# Reshaping a nanobody against a Streptomyces acyl carrier protein

The target was an acyl carrier protein from Streptomyces: MTKGQPGGSSGRAAGEEQGTMAGAVYEKLVKILDETFGVEVEMIRAEATLSALELDSLAVAELAAMVQDEFGIKMSSADVGKGSTLAEVAAVIDAKMMSVAVAGS

The starting binder was a nanobody, numbered here sequentially along its chain: QVQLVESGGGLVQAGGSLRLSCAASESLSDSYSMGWFRQAPGPEREFVATINLGGGRTYYRNSVKGRFTISRDNAKNTVYLQMNNMKPEDTAVYYCAARPLGGRSPFVGFAYWGQGTQVTVSS

This is the structural model for those sequences.
Amino acid sequence: MTKGQPGGSSGRAAGEEQGTMAGAVYEKLVKILDETFGVEVEMIRAEATLSALELDSLAVAELAAMVQDEFGIKMSSADVGKGSTLAEVAAVIDAKMMSVAVAGS
Amino acid sequence: QVQLVESGGGLVQAGGSLRLSCAASESLSDSYSMGWFRQAPGPEREFVATINLGGGRTYYRNSVKGRFTISRDNAKNTVYLQMNNMKPEDTAVYYCAARPLGGRSPFVGFAYWGQGTQVTVSS
């Protein structure tokens, strides 16, 4: 497994580290929030809700459209809301990316 | 303060086309995003399409993808929404909006809004 491979770490202890491990999905979300929505980078944390970052329902709908295009997945208002944390959004994206890879068509 | 004026609304038959224009009162820098939103009778306002003026990247709500195209003319400070293969459910008041990007703005979301233009699609 390429991401999160069991026992395949570079000799470092495996662990869940927020804000210290490179996550491609999470890093892209941070860029979108910073560059498009102007959210202060210091406020962008995995546990923050979209409403705590001051995104309204229109901004959340726009974010979903951006995520859909940036990650090649299907996103709708049913998948993300103002009460979603960034960790939850990243998890939804990750799950949908795995779903697309398996389905193949 | 940026003022936005929509035009080009009207009555169109289903399957037809219409182009909306949004003229800005001043030149908007590449540090802005502009968009189209709509409000049908009843429910809340909907996101339709946005364009990042810096890179030209565009985003659409799923129900209009492939039918609507947002574009810009920098020389005229104008953003357009080309609406093709229109359907009765596209009937709404359409609003143009603008948002500063990447700055340390005190406001998230769209700061400037037009007054709206009515679009009616007859079945």

The site spanned helices and loops where acidic residues, including Glu35, Glu54, Glu62, Asp69 and Glu70, mingle with hydrophobic ones such as Phe37, Leu55, Leu58 and Met66. The nanobody met this surface with its framework, CDR2 and CDR3.

Every structure and verdict here came from prediction, with no affinity measured. At each step, a script made swaps in the current lead, the best binder so far.

## Y32I/N52V/L101R/G102R

Tyr32 in CDR1 and Asn52 in CDR2 had no lasting contacts. In CDR3, Leu101 rested on target Thr36, and Gly102 shared a backbone hydrogen bond with Glu35.

The variant was superior by the score and became the current lead. Arg102 formed a salt bridge with target Asp34, Ile32 settled against Thr36, and Val52 grazed it. Arg101 found no partner. Val108 gained contact with target Val39, while Arg99 lost its hydrogen bond to the Thr36 backbone. Positive charge probably suited this acidic site, though the four swaps shared the credit.

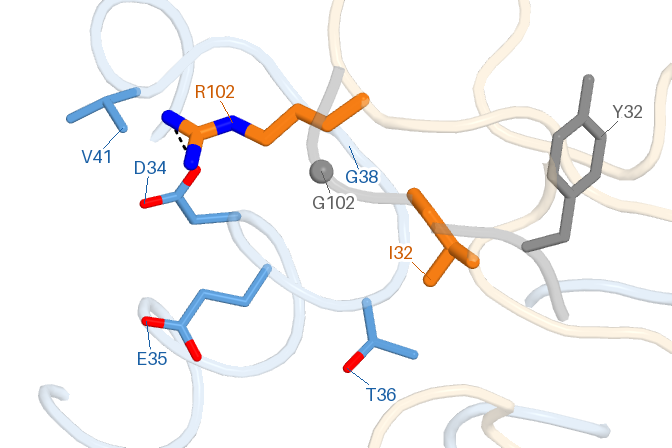
G102R and Y32I near target Asp34, Glu35 and Thr36, with old side chains gray, new ones orange and target residues blue. In every panel, a dashed line is a polar contact in that particular model; the text counts only contacts that most of the models share.

## R99N/R102Y

Both arginines sat in CDR3. Arg99 lay against target Phe37 and paired with Glu62, while Arg102 paired with Asp34.

By the score, this design was far inferior. No reliable binding pose emerged, plausibly because neutral side chains could replace neither salt bridge.

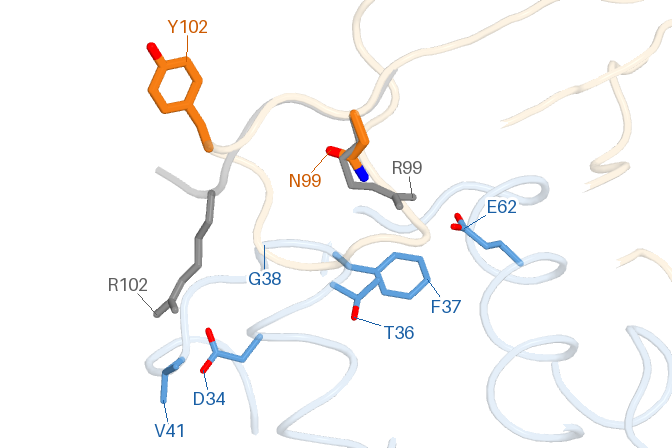
R102Y and R99N overlaid near target Asp34, Phe37 and Glu62.

## I32Y/R57L/V108L/F110E

Ile32 touched target Thr36, and Arg57 in CDR2 paired with Glu70. In CDR3, Val108 nestled among target Phe37, Val39, Glu54 and Leu55, and Phe110 leaned on Glu62.

The result scored as greatly inferior. The nanobody docked differently, with Leu57 against target Glu35 and the other new residues unengaged. Losing a cation while placing an acid near Glu62 may have disfavored the earlier pose.

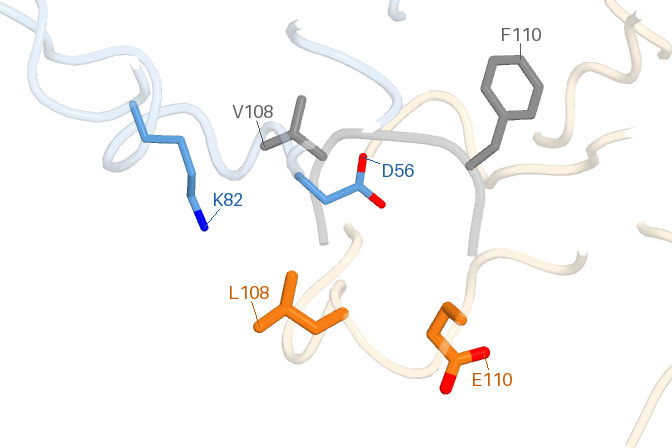
V108L and F110E overlaid near target Asp56 and Lys82.

## R57Y/F110L

This step replaced Arg57, the partner of target Glu70, and Phe110, which covered Glu62.

The score again marked the variant as far inferior, and its placement was uncertain. Tyrosine cannot form a salt bridge, which was one likely cost, but the smaller leucine could also have contributed.

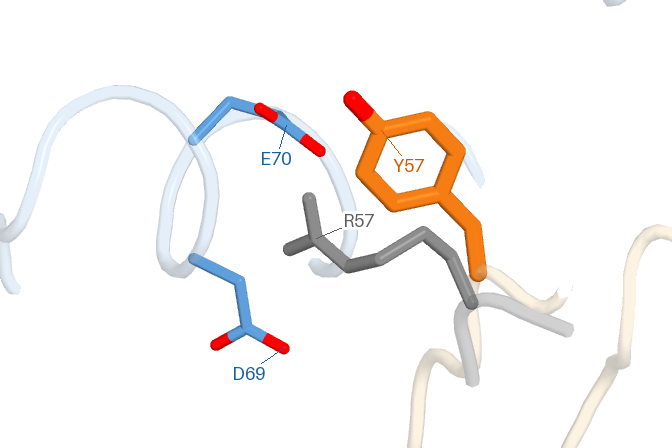
R57Y overlaid beside target Asp69 and Glu70.

## I32T/V52D/Y59R/R99E

Ile32 and, faintly, Val52 touched target Thr36. Tyr59 in CDR2 lay across Ala65, Met66 and Asp69 and hydrogen-bonded to Glu70. Arg99 contacted target Phe37 and Glu62.

This combination proved inferior by a wide margin, with no dependable pose. Reversing the charge at position 99 presumably turned attraction to Glu62 into repulsion, and Asp52 brought further acid to an acidic surface.

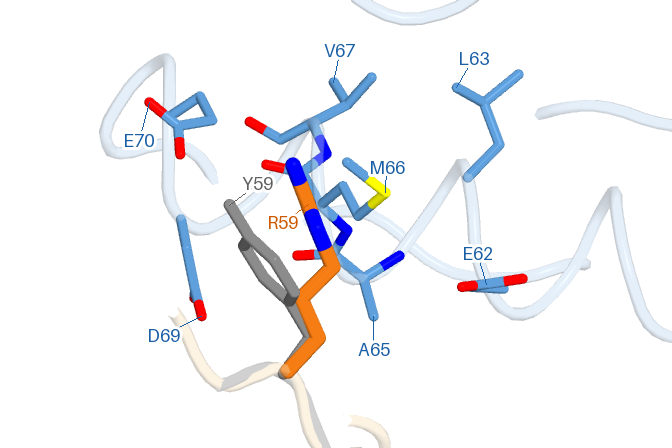
Y59R overlaid among target Ala65, Met66, Asp69 and Glu70.

## Y59F/R99M/R102K/F110M

Tyr59 had been bonded to target Glu70, Arg102 had paired with Asp34, and both Arg99 and Phe110 had met Glu62.

The design was much inferior by the score and could not be placed with confidence. The swaps were chemically modest, yet they removed the hydroxyl at 59 and the charge at 99, so polar contacts may have mattered as much as bulk.

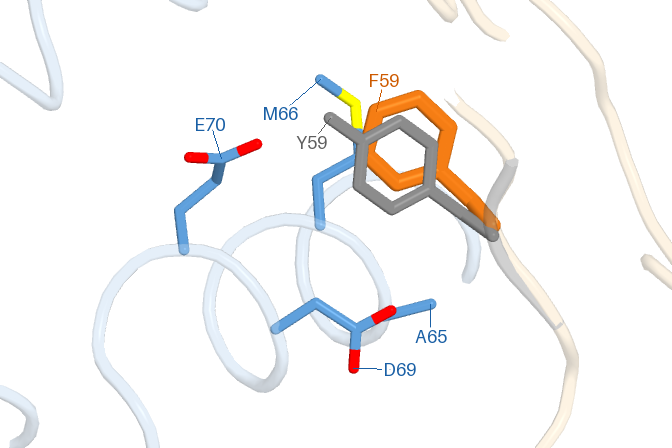
Y59F overlaid near target Met66, Asp69 and Glu70.

## I32D/T50V/Y59F/V108N

Ile32 rested on target Thr36, Thr50 in CDR2 on Glu62, and Tyr59 on the helix around Met66. Val108 occupied the patch by target Phe37 and Leu55.

A far inferior score followed, without a convincing pose. Aspartate and asparagine probably made poor substitutes at two nonpolar contacts, and the Tyr59 hydroxyl was missing too.

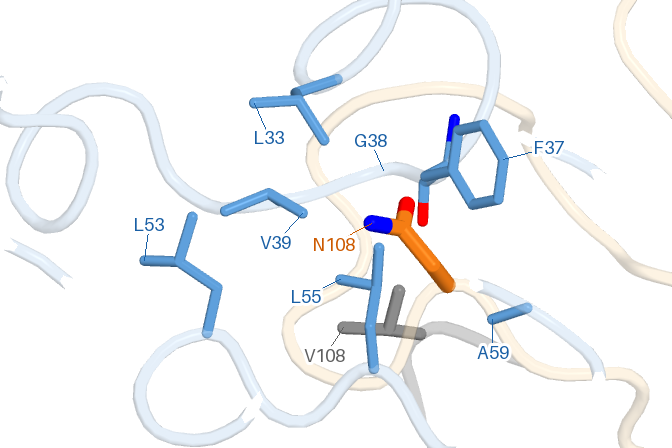
V108N overlaid among target Phe37, Val39 and Leu55.

## I32L/R57E/Y59F/F110T

Arg57 and Tyr59 both engaged target Glu70, while Ile32 touched Thr36 and Phe110 touched Glu62.

The score judged this variant heavily inferior. Glu57 sat near target Glu35 and Glu70, where like charges would be expected to repel. Phe59 kept only Met66, Thr110 touched nothing consistently, and Val108 lost Val39. New contacts from Leu32 to target Gly38 and from Ser33 to the Thr36 backbone apparently did not compensate.

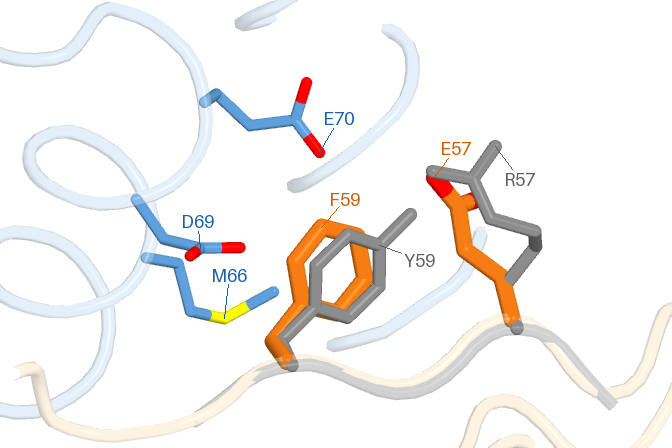
Y59F and R57E overlaid near target Met66, Asp69 and Glu70.

## R99N/R102K/V108W/F110W

All four swaps fell in CDR3. Arg99 and Phe110 had contacted target Glu62, Arg102 had reached Asp34, and Val108 had sat against Phe37 and its neighbors.

The outcome was inferior by the score. In a different pose, Trp108 lay on target Glu70, Trp110 rested on Glu35 and bonded to its backbone, Lys102 brushed Asp69 and Gly72, and Asn99 had no partner. The tryptophans may have been too bulky for the earlier arrangement.

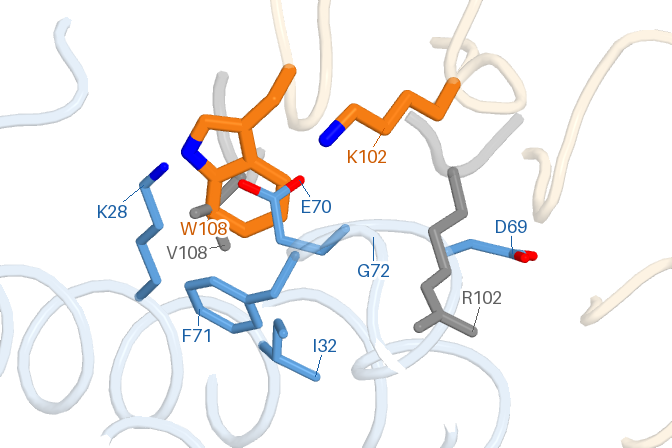
V108W and R102K overlaid near target Asp69, Glu70 and Gly72.

## R102Y/V108I

Arg102 held the salt bridge to target Asp34, and Val108 contacted Phe37, Val39, Glu54 and Leu55.

This pair scored as inferior to the current lead. Ile108 retained those neighbors and added a backbone hydrogen bond with Glu54, whereas Tyr102 made no stable contact. The missing salt bridge was therefore the likelier cause.

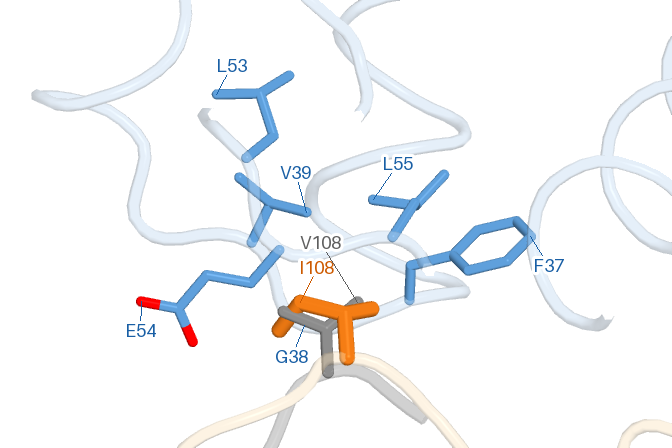
V108I among target Phe37, Val39, Glu54 and Leu55.

## I32V/V52Y/T58I/Y59N

Ile32 and Val52 bordered target Thr36. In CDR2, Thr58 skimmed Asp69, and Tyr59 stretched from Ala65 to Glu70.

By the score, the variant was vastly inferior. Val32 lost contact, Asn59 retained only target Met66, and Tyr52 and Ile58 merely grazed Glu35 and Asp69, respectively. Arg102 gained a salt bridge to Glu54, but Phe110 left Glu62. The shorter side chains at 32 and 59 probably covered too little surface.

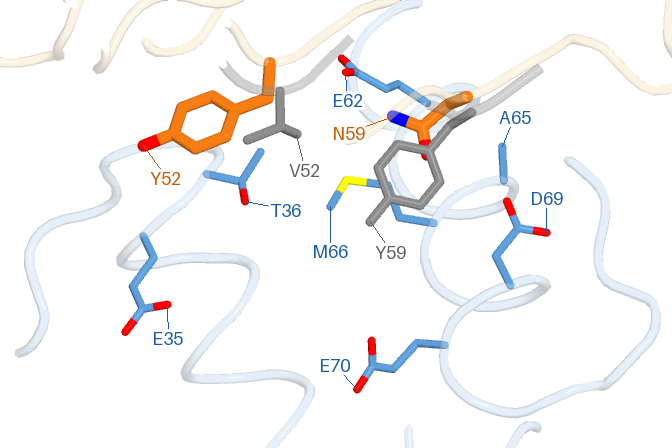
Y59N and V52Y near target Glu35, Thr36, Met66 and Glu70.

## R57H/Y59I/R99G/V108M

Arg57 and Tyr59 had held target Glu70, Arg99 had held Glu62, and Val108 had filled the patch beside Leu55.

The design came out far inferior by the score, with no trustworthy pose. Histidine is mostly neutral and glycine has no side chain, so both salt bridges were probably forfeited, along with the tyrosine's hydrogen bond.

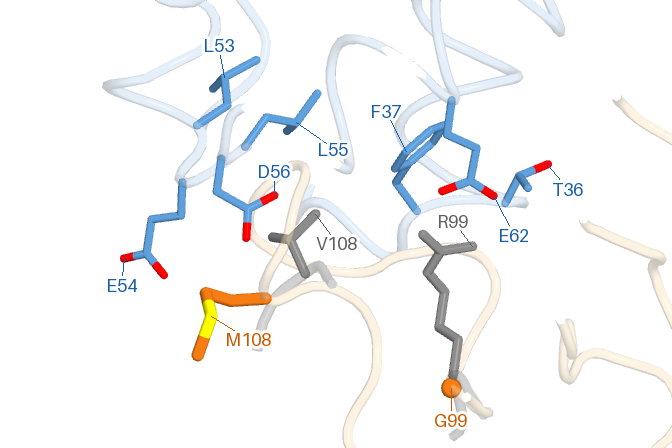
V108M and R99G overlaid near target Phe37, Leu55 and Glu62.

## V52N/R57I/V108L/F110Y

Val52 lightly touched target Thr36, Arg57 paired with Glu70, Val108 fitted against Phe37 and Leu55, and Phe110 lay on Glu62.

Here the score was plainly inferior. Tyr110 hydrogen-bonded to target Glu62, and Arg99 regained the Thr36 backbone. However, Asn52 and Ile57 lacked contacts, and Leu108 only skimmed Phe37, Gly38 and Glu54. The lost salt bridge and looser fit likely outweighed the gains.

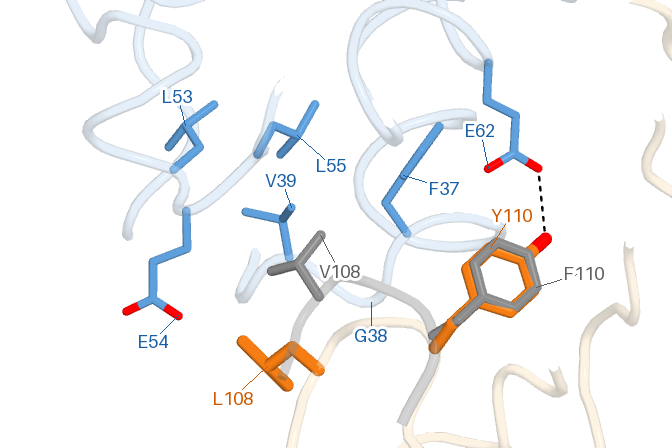
V108L and F110Y near target Phe37, Glu54 and Glu62.

## R57A/Y59F/R99L/V108I

Arg57 and Tyr59 supplied polar contacts to target Glu70, and Arg99 supplied one to Glu62. Val108 shared target Phe37 with Arg99.

The score placed this variant as far inferior, and no pose was credible. Isoleucine had fitted at 108 before, so suspicion fell on the loss of polar partners for the two glutamates.

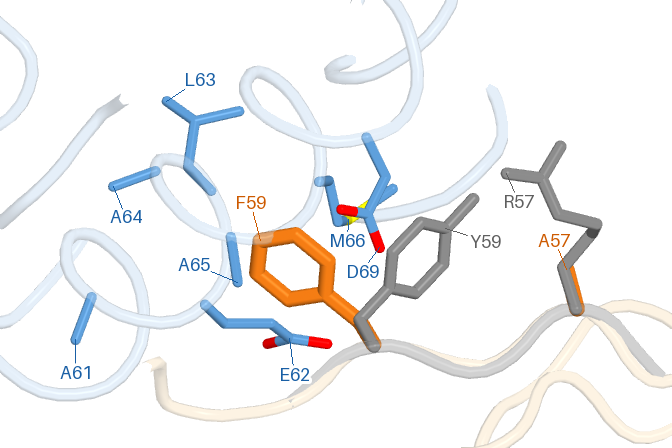
Y59F and R57A overlaid near target Ala65, Met66 and Asp69.

## R99K/F107K

Arg99 lay on target Phe37 and paired with Glu62. Phe107, also in CDR3, had no consistent contact.

Superior by the score, this design took over as the current lead. Lys99 preserved the Glu62 salt bridge and hydrogen-bonded to the target's Thr36 backbone, while Lys107 just reached Glu54. Unlike earlier replacements at 99, lysine kept the positive charge. That probably mattered, although the extra cation at 107 may also have helped.

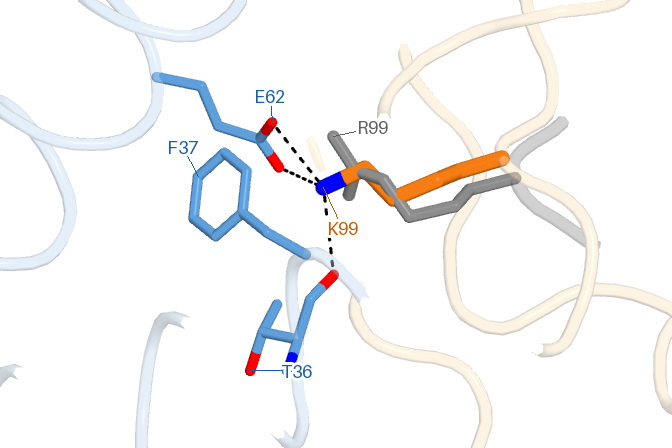
R99K beside target Thr36, Phe37 and Glu62.

## G55T/P100K/F110R/A111K

Gly55 in CDR2, and Pro100 and Ala111 in CDR3, had no regular target contacts. Phe110 rested on target Glu62.

The score found the variant superior, and it became the current lead. Lys111 formed a salt bridge with Glu62, while the other new residues made no steady contact. The pose shifted: Ile32 gained target Glu35 and Gly38, and Ser33 bonded to the Thr36 backbone. Meanwhile, Phe47, Thr50 and Tyr59 left target Ala61, Glu62 and Ala65, respectively. Added positive charge plausibly helped, but no swap was tested alone.

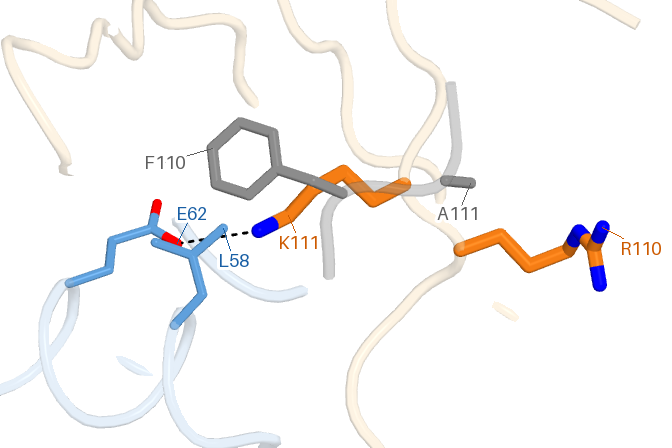
A111K and F110R near target Leu58 and Glu62.

## T50D/K107Y

In the current lead, Thr50 touched target Met66, and Lys107 lay along Leu53 and Glu54, forming a salt bridge with the latter.

These swaps left the design far inferior by the score. Asp50 stayed on Met66, but Tyr107 had no partner. As the pose moved, Ile32 lost target Glu35 and Gly38, and Ser33 stopped resting on Thr36. Removing a salt bridge and setting an acid against methionine could both have hurt.

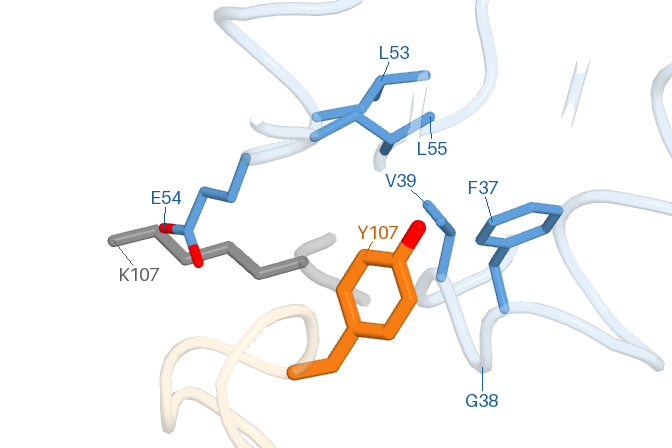
K107Y overlaid near target Leu53, Glu54 and Leu55.

## V52Y/Y59I/R101F/P106M

Val52 now touched target Glu35. Tyr59 hydrogen-bonded to that glutamate and lay against the target's Ile32, Thr36 and Met66. In CDR3, Arg101 paired with Asp34 and Glu40 and bonded to the Gly38 backbone, while Pro106 rested on Met43.

The variant was greatly inferior by the score and had no well-defined pose. Phenylalanine and isoleucine could not reproduce those polar contacts, a likely part of the explanation.

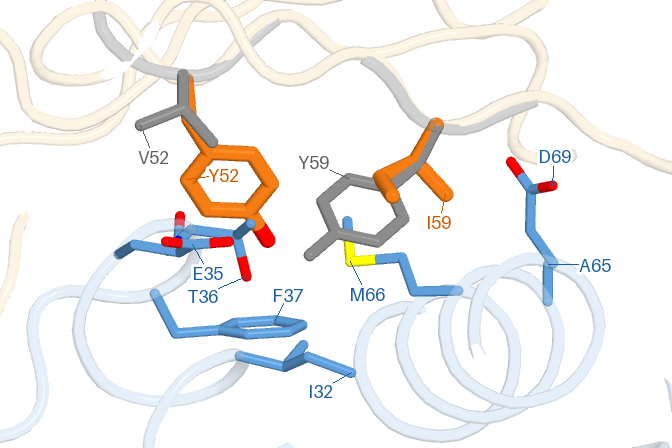
Y59I and V52Y overlaid near target Glu35, Thr36 and Met66.

## What the target asks of a binder

The best design combined Y32I/N52V/L101R/G102R, R99K/F107K and G55T/P100K/F110R/A111K. It was far superior to the start by the score, with a confidently predicted interface.

Its sequence was: QVQLVESGGGLVQAGGSLRLSCAASESLSDSISMGWFRQAPGPEREFVATIVLGTGRTYYRNSVKGRFTISRDNAKNTVYLQMNNMKPEDTAVYYCAAKKRRGRSPKVGRKYWGQGTQVTVSS

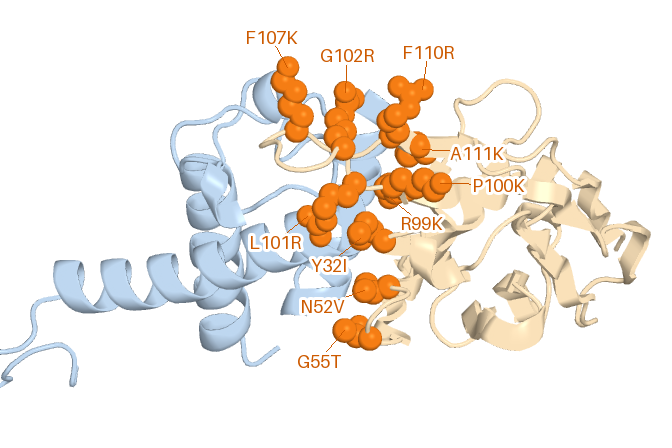
The final complex, with the target pale blue, the binder pale orange and changed side chains as orange spheres.

The predictions favored cations facing the target's acids. In CDR3, Lys99 and Lys111 paired with Glu62, Arg101 with Asp34 and Glu40, and Arg102 and Lys107 with Glu54. Elsewhere, Arg57 met Glu70 and framework Lys65 met Asp69.

They also favored well-fitted packing: compact, branched Val108 against target Phe37, Val39 and Leu55; Ile32 against Thr36; and Tyr59, with its ring on Met66 and its hydroxyl available for hydrogen bonding. The binder's framework Phe37, Arg45 and Trp113 covered target Leu58, and Phe47 covered Ala65 and Met66, though these four were never varied.

The modelled results argued against adding acids, removing the charge at 57, 99 or 102, replacing Tyr59, and putting bulky or polar residues at 108. Because swaps always came in groups, these preferences remained inferences, and real binding remained untested.